Biochemist: The target is bacterial ribonuclease H, and the binder is a 66-residue minibinder.
Target sequence: MQYGTPRGPRGGGGARRSGGGGQSVTRSMNLTTAQILARFDAGPVSGVFTDGSCSGNPGPGGWGAVYARDGVMLAQEWGSDPATTNNRMEFSAMIAGLQFLGPAEEADVHTDSALVVNTLTQWAQGWERNGWRRRDGEVKNLELVREAYELARERPLAHIRWIRAHDGSRWNEYADSLSTAYQRNEV
Starting binder: EYQLYFTPAYLKRQIKQFLEFLEKYGGRSSKTDEADARNDRVRRARQWLRRLRRLLRAAPRRRRRQ

The predicted pose of the binder on its target:
């Protein structure tokens, strides 16, 4: 499904939508970015898309971010860590994704991590006011959380959005592919 | 492992946006907290732009190995 209306008679939006309702059972098929582009054509065509992956806690993991506009990839970045967690990779991806954007640039920034969304849009402002302390313990992954929050604060027109994983969105699947690139000989 | 890639169109777009921002807000009026905050954003934008320029020049050296 493409975003936007068809050119013909008054028609609805694109016909291709992944089903709702938490159907993220097959997390990754370890496809290359070229295979993603050949296979998926639905979802938002503009924005920043981020994803993290990890095969343990701790364990080897990776992260990826891609910036697309009007269906064209403008920038991408990925990295890996031999001993990390999924949440650390999700925040690392968000940091890279926010850094694609200039200080006045309006864009949606997508993640499939509810933790990242809630942290950056709801909780971190309170933690910042209290000197980055919680009543009942430490902020987990504080250095990454703080860096992501500061980047988001500097980008008031970057809109951090949740997106469902493995739901057929081309650019979200592209970010997932980047997050597993460390497992392949090609991106 | 690590890889960063961006197109020439991306770099041109980001440079243009930063130059427009700097021209609009890159002033001398740094006597208020608002001006200090704006100057901080400009400084960070310049650092980000320098990073991109250097990474673009070194793109072949930052390709994924194997």
């Amino acid at each position: 499904m493409q975003y936007g209306t068809p050119r013909g008679p008054r028609g609805g939006g694109g016909a291709r939508r992944s089903g709702g309702g938490g159907q993220s059972v097959t997390r990754s098929m370890n496809l290359t970015t070229a295979q993603i582009l050949a296979r998926f054509d639905a979802g938002p065509v503009s924005g920043v898309f981020t994803d993290g992956s990890c095969s343990g806690n701790p364990g080897p993991g990776g992260w990826g971010a891609v910036y697309a506009r009007d269906g064209v990839m403008l920038a991408q970045e990925w990295g890996s860590d031999p001993a990390t967690t999924n949440n650390r990779m999700e925040f690392s991806a968000m940091i890279a994704g926010l850094q694609f954007l200039g200080p006045a640039e309006e864009a949606d920034v997508h993640t499939d991590s509810a933790l990242v969304v809630n942290t950056l849009t709801q909780w971190a402002q309170g933690w910042e006011r209290n000197g980055w302390r919680r009543r009942d313990g430490e902020v987990k992954n504080l250095e990454l959380v703080r860096e992501a929050y500061e980047l988001a604060r500097e980008r008031p027109l970057a809109h951090i959005r949740w997106i469902r994983a493995h739901d057929g969105s081309r650019w979200n699947e592209y970010a997932d592919s980047l997050s597993t690139a460390y497992q392949r000989n090609e991106v | 492992e690590y890889q960063l890639y961006f197109t020439p169109a991306y770099l041109k777009r980001q440079i243009k946006q930063f130059l427009e921002f700097l021209e609009k807000y890159g002033g001398r009026s740094s006597k208020t907290d608002e001006a200090d905050a704006r100057n901080d954003r400009v400084r960070r934008a310049r650092q980000w732009l320098r990073r991109l320029r250097r990474l673009l020049r070194a793109a072949p050296r930052r390709r994924r190995r194997q």
Every structure here is modelled, and the binding labels express predicted interface quality, with no experiment behind them. Take the binder's first strand: what does Tyr2Val do?

Structural biologist: Computed binding stays level, so the starting design remains the parent. The binder's Tyr2 packs on the target's Trp63 and Glu77 and hydrogen-bonds to Glu77. Val2 keeps the packing but has no polar group to replace that bond, and one of Glu1's backbone hydrogen bonds to the target's Ser80 also goes. The packing that survives may be what matters more here.

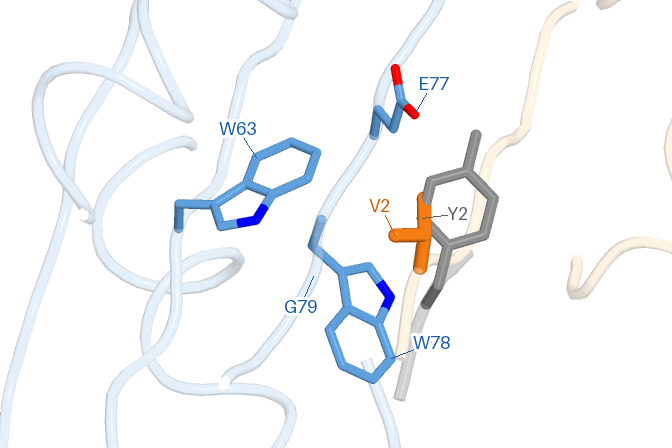
Tyr2Val in close-up, with the old side chain gray, the new one orange and the target's Trp63, Glu77, Trp78 and Gly79 blue. Only one of the repeated predictions is pictured each time, with dashes for its possible hydrogen bonds; the description keeps to bonds found in a majority of the models.

Biochemist: Next, a double change in the binder's first helix: Tyr10Phe + Phe18Ile. One removes a hydroxyl, the other swaps an aromatic ring for a branched aliphatic chain.

Structural biologist: This variant is predicted to bind far worse, and the parent stands. In the parent, Tyr10 packs on the target's Tyr67, Leu74, Ala75 and Phe100 and hydrogen-bonds to the backbone of Phe100, while Phe18 packs on Gly102 and Pro103. With both changed, the model finds no dependable placement for the binder. The lost hydroxyl and the lost ring are both plausible causes, but the pair can't be separated.

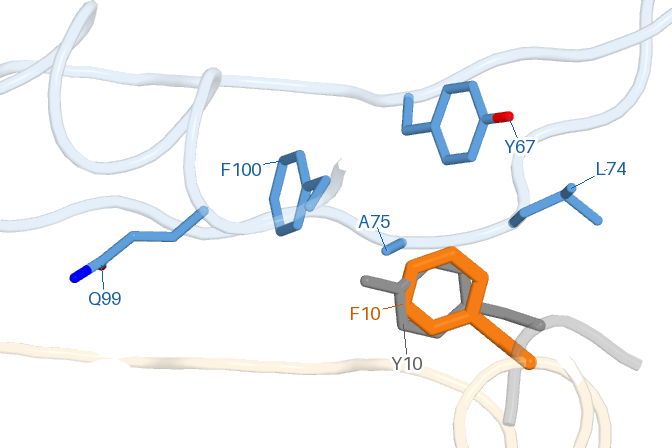
Tyr10Phe in close-up, with the target's Tyr67, Leu74, Ala75, Gln99 and Phe100.

Biochemist: Then Tyr5His + Arg41Glu, one change in the strand and one in the second helix, where a positive charge becomes negative.

Structural biologist: It underperforms the parent in silico by a wide margin and is dropped. Tyr5 packs on the target's Met73 and Gln76 and pairs with Gln76 backbone to backbone. Arg41 has no steady target contact in this parent. The variant has no reliable modelled pose, so there are no new contacts to read, and the blame can't be divided between the two changes.

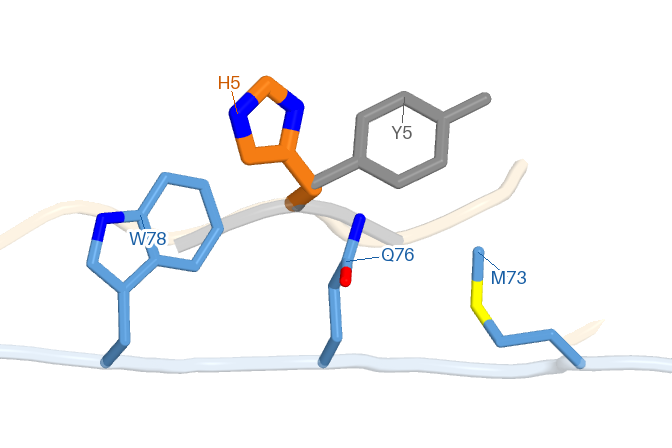
Tyr5His in close-up, with the target's Met73, Gln76 and Trp78.

Biochemist: What about Gln17Tyr, a larger, aromatic side chain on the first helix?

Structural biologist: The change is predicted to diminish binding severely, so Gln17 stays. That glutamine packs on the target's Glu105. With tyrosine there, the binder no longer settles convincingly on the target. A bulky ring may simply suit this spot beside an acidic residue less well than a slimmer polar chain.

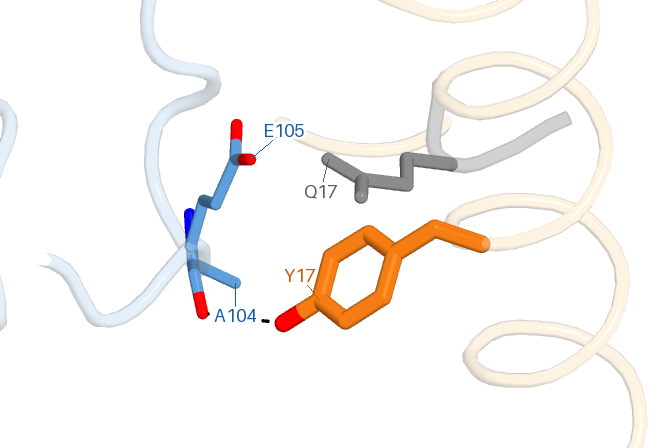
Gln17Tyr in close-up, with the target's Ala104 and Glu105.

Biochemist: Back to the strand for Tyr2Phe, which keeps the ring and loses only the hydroxyl.

Structural biologist: It performs on a par with the parent, which is kept. Phe2 still packs on the target's Trp63 and Glu77, without the hydrogen bond to Glu77. Elsewhere contacts trade places: Glu1 loses its packing on Trp78 and a backbone bond to Ser80, and Gln17 takes over from Gln14 in hydrogen-bonding to Glu105. As with valine, the hydroxyl at position 2 looks dispensable.

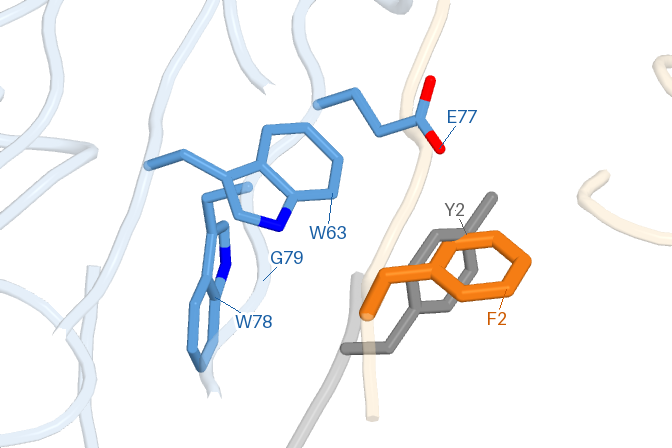
Tyr2Phe in close-up, with the target's Trp63, Glu77, Trp78 and Gly79.

Biochemist: Now Glu1Val + Arg13Ser, which removes a charge from the strand and another from the first helix.

Structural biologist: Computed binding hardly moves, and neither change is carried forward. Val1 keeps everything Glu1 had: packing on the target's Trp78 and hydrogen bonds to Ser80 made by the backbone. Arg13 has a salt bridge with the target's Glu105 but also lies close to Arg69, a like charge. Ser13 gives up both and only grazes Arg69. The attraction and the repulsion may roughly cancel.

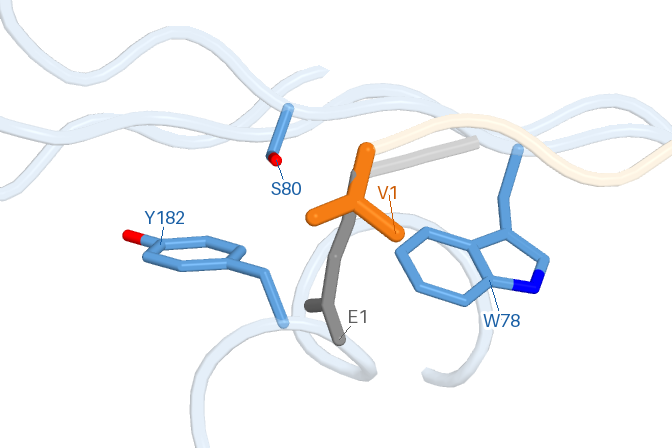
Glu1Val in close-up, with the target's Trp78, Ser80 and Tyr182.

Biochemist: Position 2 again, with a flexible, unbranched side chain: Tyr2Met.

Structural biologist: No real difference is predicted, so Tyr2 stays. Yet Met2 leaves Trp63 and Glu77 and makes only slight contact with the target's Trp78. Phe18 also loses its packing on Pro103, while Arg51 gains some on Gln99. The contacts don't explain why so much can shift at no predicted cost.

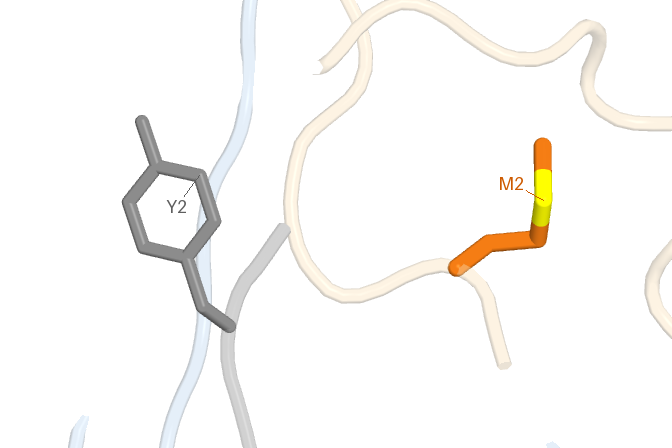
Tyr2Met in close-up, with the old binder laid onto the new pose and no target residue close enough to be drawn.

Biochemist: Two residues along, Leu4Thr puts a small polar side chain in place of a greasy one.

Structural biologist: This one outperforms the parent in silico and becomes the new parent. Leu4 packs on the target's Glu77; Thr4 does too, and adds a hydrogen bond to it. The pose shifts, Phe6 gains packing on Phe100, and Tyr2 gives up its own bond to Glu77. A hydroxyl probably suits a charged neighbor better than a purely hydrophobic chain does.

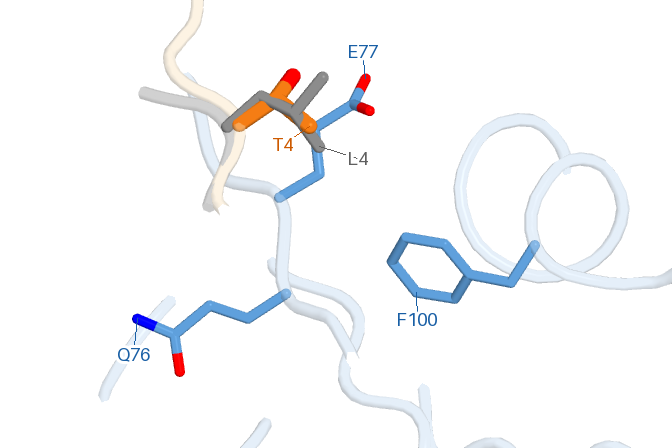
Leu4Thr in close-up, with the target's Gln76, Glu77 and Phe100.

Biochemist: On that Thr4 parent, try Tyr2Ala + Gln14Asn, which shortens one side chain in the strand and one in the first helix.

Structural biologist: The variant is predicted to bind worse, so both changes are discarded. Ala2 still reaches the target's Trp63 and Glu77, though with far less surface to offer. Gln14 lightly touches Phe100, Gly102 and Glu105; Asn14 touches only Phe100. Smaller side chains may leave the interface thinner, but nothing isolates either change.

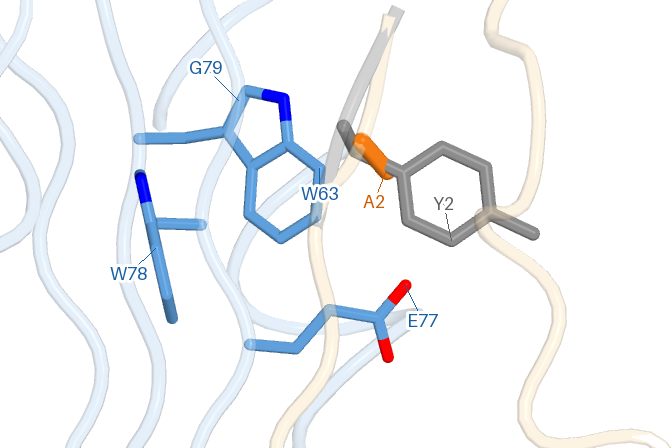
Tyr2Ala in close-up, with the target's Trp63, Glu77, Trp78 and Gly79.

Biochemist: And Arg65Ala, in the loop at the binder's far end?

Structural biologist: Computed binding is unchanged, and the parent keeps Arg65. Neither side chain has a steady contact with the target, which fits the flat result.

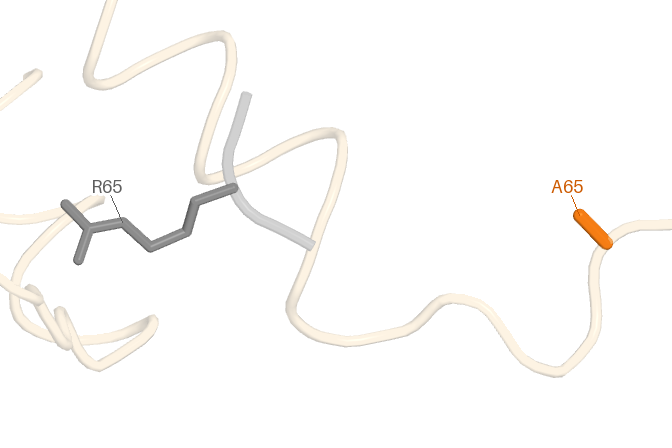
Arg65Ala in close-up, with the old binder laid onto the new pose and no target residue close enough to be drawn.

Biochemist: Phe18 comes up again, this time alone: Phe18Tyr adds a hydroxyl to the ring.

Structural biologist: It is predicted to boost binding, and Tyr18 joins Thr4 in the parent. Phe18 has no steady target contact in the Thr4 parent, whereas Tyr18 packs on the target's Gly102 and Pro103. In the second helix, Arg41 gains a hydrogen bond to the backbone of Glu154, and Trp48 packs on Gln99. A ring that also carries a polar group seems well matched to this loop.

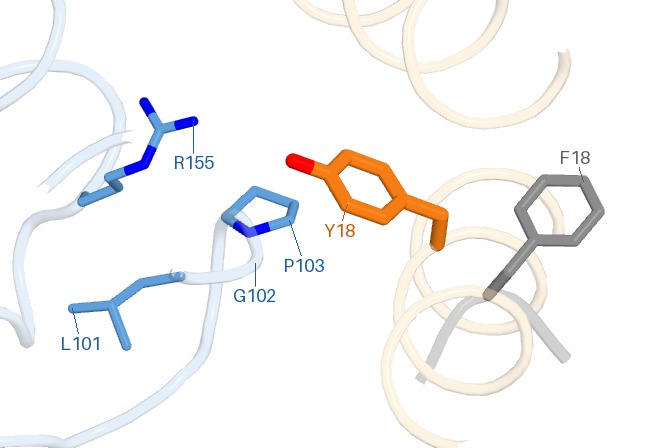
Phe18Tyr in close-up, with the target's Leu101, Gly102, Pro103 and Arg155.

Biochemist: In the strand, Gln3Asn trims the side chain but keeps its amide.

Structural biologist: The two are predicted to bind about equally well, and Gln3 is retained. Asn3 keeps both the backbone pairing with the target's Trp78 and the packing on it. Glu1 loses its backbone pairing with Ser80, at no visible cost. Since the key bond at position 3 runs through the backbone, a similar side chain would be expected to do.

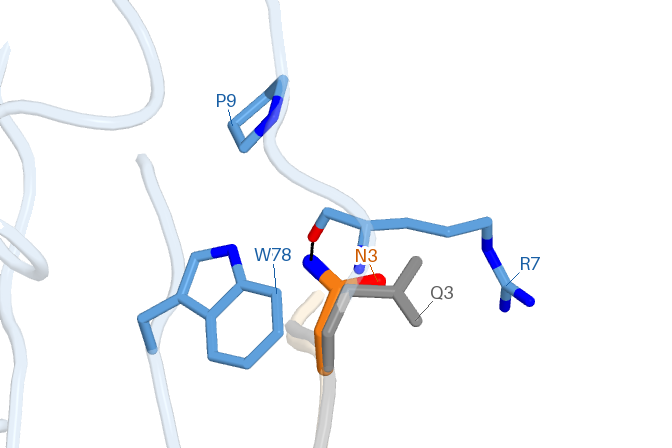
Gln3Asn in close-up, with the target's Arg7, Pro9 and Trp78.

Biochemist: Next is Tyr5Gln + Arg41Lys: the strand tyrosine becomes an amide, and the helix arginine a lysine.

Structural biologist: Predicted binding holds steady, and the parent is unchanged. Gln5 loses the packing on the target's Met73 but keeps the backbone pairing with Gln76, adds a side-chain hydrogen bond to it and packs on Trp78. Lys41 merely brushes Glu154, where Arg41 hydrogen-bonds to its backbone. The new polar contact may make up for the lost ring, though the two changes are untested apart.

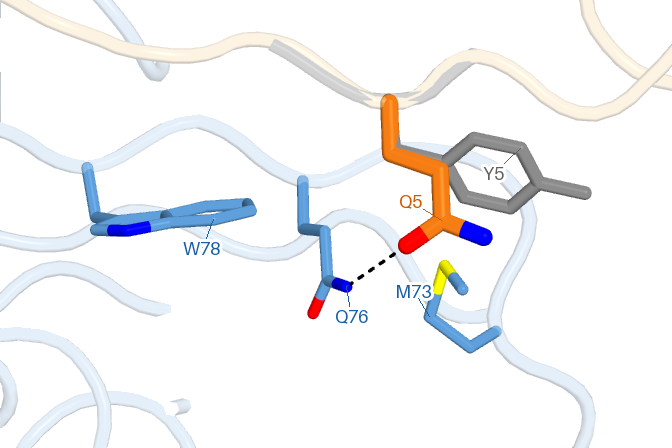
Tyr5Gln in close-up, with the target's Met73, Gln76 and Trp78.

Biochemist: Arg13Met + Arg41Gln takes a positive charge off each helix.

Structural biologist: Computed binding goes up, and both changes enter the parent beside Thr4 and Tyr18. Arg13 has its salt bridge with the target's Glu105 and a hydrogen bond to Tyr67, but sits near the like-charged Arg69. Met13 packs on Tyr67 instead, and Gln41 packs on Glu154. Tyr18 now hydrogen-bonds to Arg155 and the backbone of Leu101, and Gln14 to the backbone of Gly102. Relief from the charge clash at Arg69 may help, but the pair shares the credit.

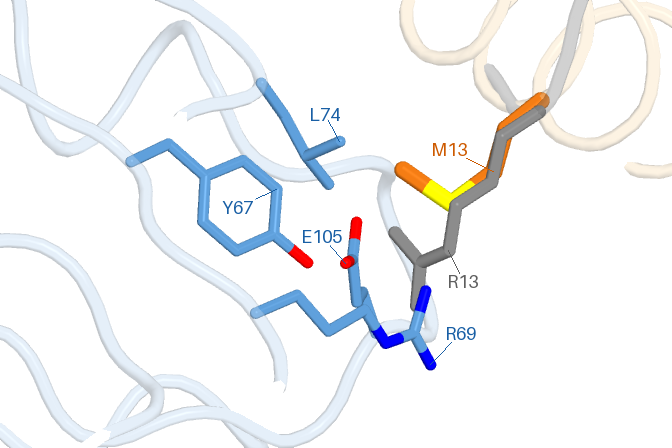
Arg13Met in close-up, with the target's Tyr67, Arg69, Leu74 and Glu105.

Biochemist: With that parent, what does Tyr5Val do, with nothing else altered?

Structural biologist: It is predicted to bind far worse, so Tyr5 stays. Val5 keeps the backbone pairing with the target's Gln76 and packs on Gln76 and Trp78, but loses Met73. The helix suffers as well: Gln14 drops its bonds to the backbones of Phe100 and Gly102, and Gln17 its bond to Glu105. Those losses fit the result, though the contacts don't show why valine would cause them.

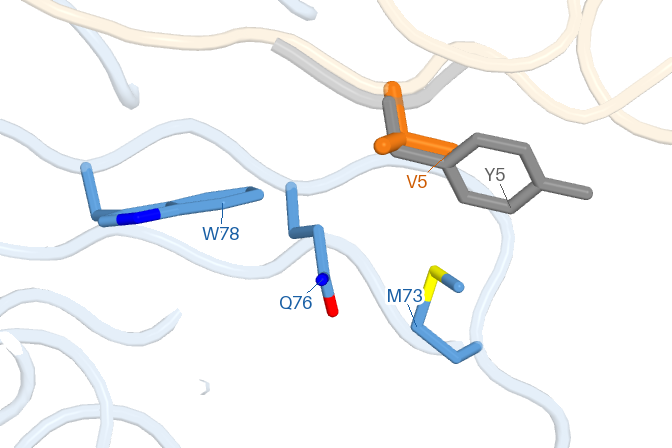
Tyr5Val in close-up, with the target's Met73, Gln76 and Trp78.

Biochemist: Last, Leu19Lys, a charge in place of a hydrophobic residue on the first helix.

Structural biologist: Predicted binding falls sharply, and the change is rejected. Neither side chain steadily touches the target, yet the pose shifts and the same Gln14 and Gln17 hydrogen bonds disappear. Leu19 may help hold the binder's own fold together, where a charge would be unwelcome.

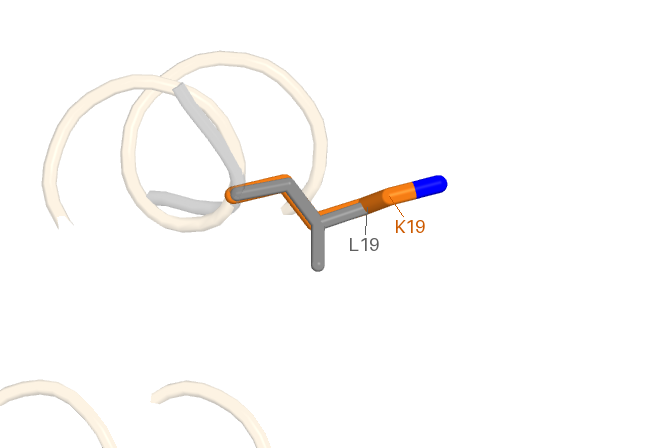
Leu19Lys in close-up, with the old binder laid onto the new pose and no target residue close enough to be drawn.

Biochemist: So which design comes out on top?

Structural biologist: The parent carrying Leu4Thr + Arg13Met + Phe18Tyr + Arg41Gln, which is predicted to bind far better than the starting design.
Final binder: EYQTYFTPAYLKMQIKQYLEFLEKYGGRSSKTDEADARNDQVRRARQWLRRLRRLLRAAPRRRRRQ

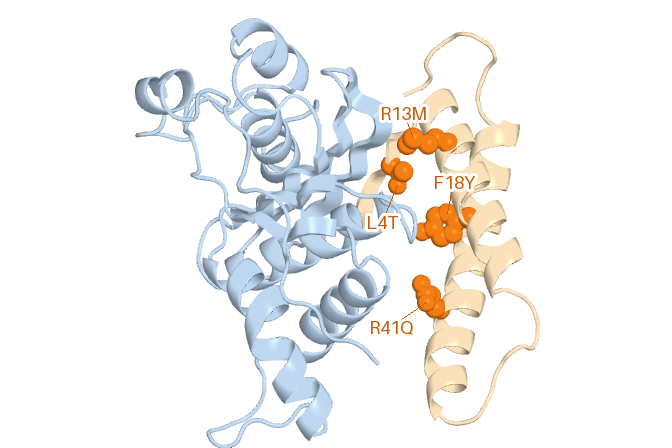
The whole final complex, with the target pale blue, the binder pale orange and the side chains that differ from the start shown as orange spheres.

Biochemist: What does this target want from a binder, then?

Structural biologist: The predictions favor a strand that pairs with the target's Leu74 to Ser80 stretch, backed by a helix lying against Phe100 to Glu105. In the strand, position 4 wants a small hydroxyl side chain facing Glu77. Position 5 favors tyrosine: valine alone is heavily penalized, histidine fails alongside Arg41Glu, and glutamine holds level alongside Arg41Lys. Position 2 accepts valine, phenylalanine or methionine, while alanine is doubtful, having been tried only with Gln14Asn. Position 3 tolerates asparagine.

On the first helix, position 18 wants tyrosine, for its ring and its hydroxyl. Tyr10 is best kept, given its many contacts, although its only test came with Phe18Ile. Gln17 should stay slim and polar beside Glu105, and Gln14 earns its place through hydrogen bonds. Methionine at 13 and glutamine at 41 look favorable as a pair.

What to avoid is a bulky ring at 17, valine at 5 and a charge at 19, which matters even without touching the target. Changes far from the interface, like the one at 65, offer little to gain.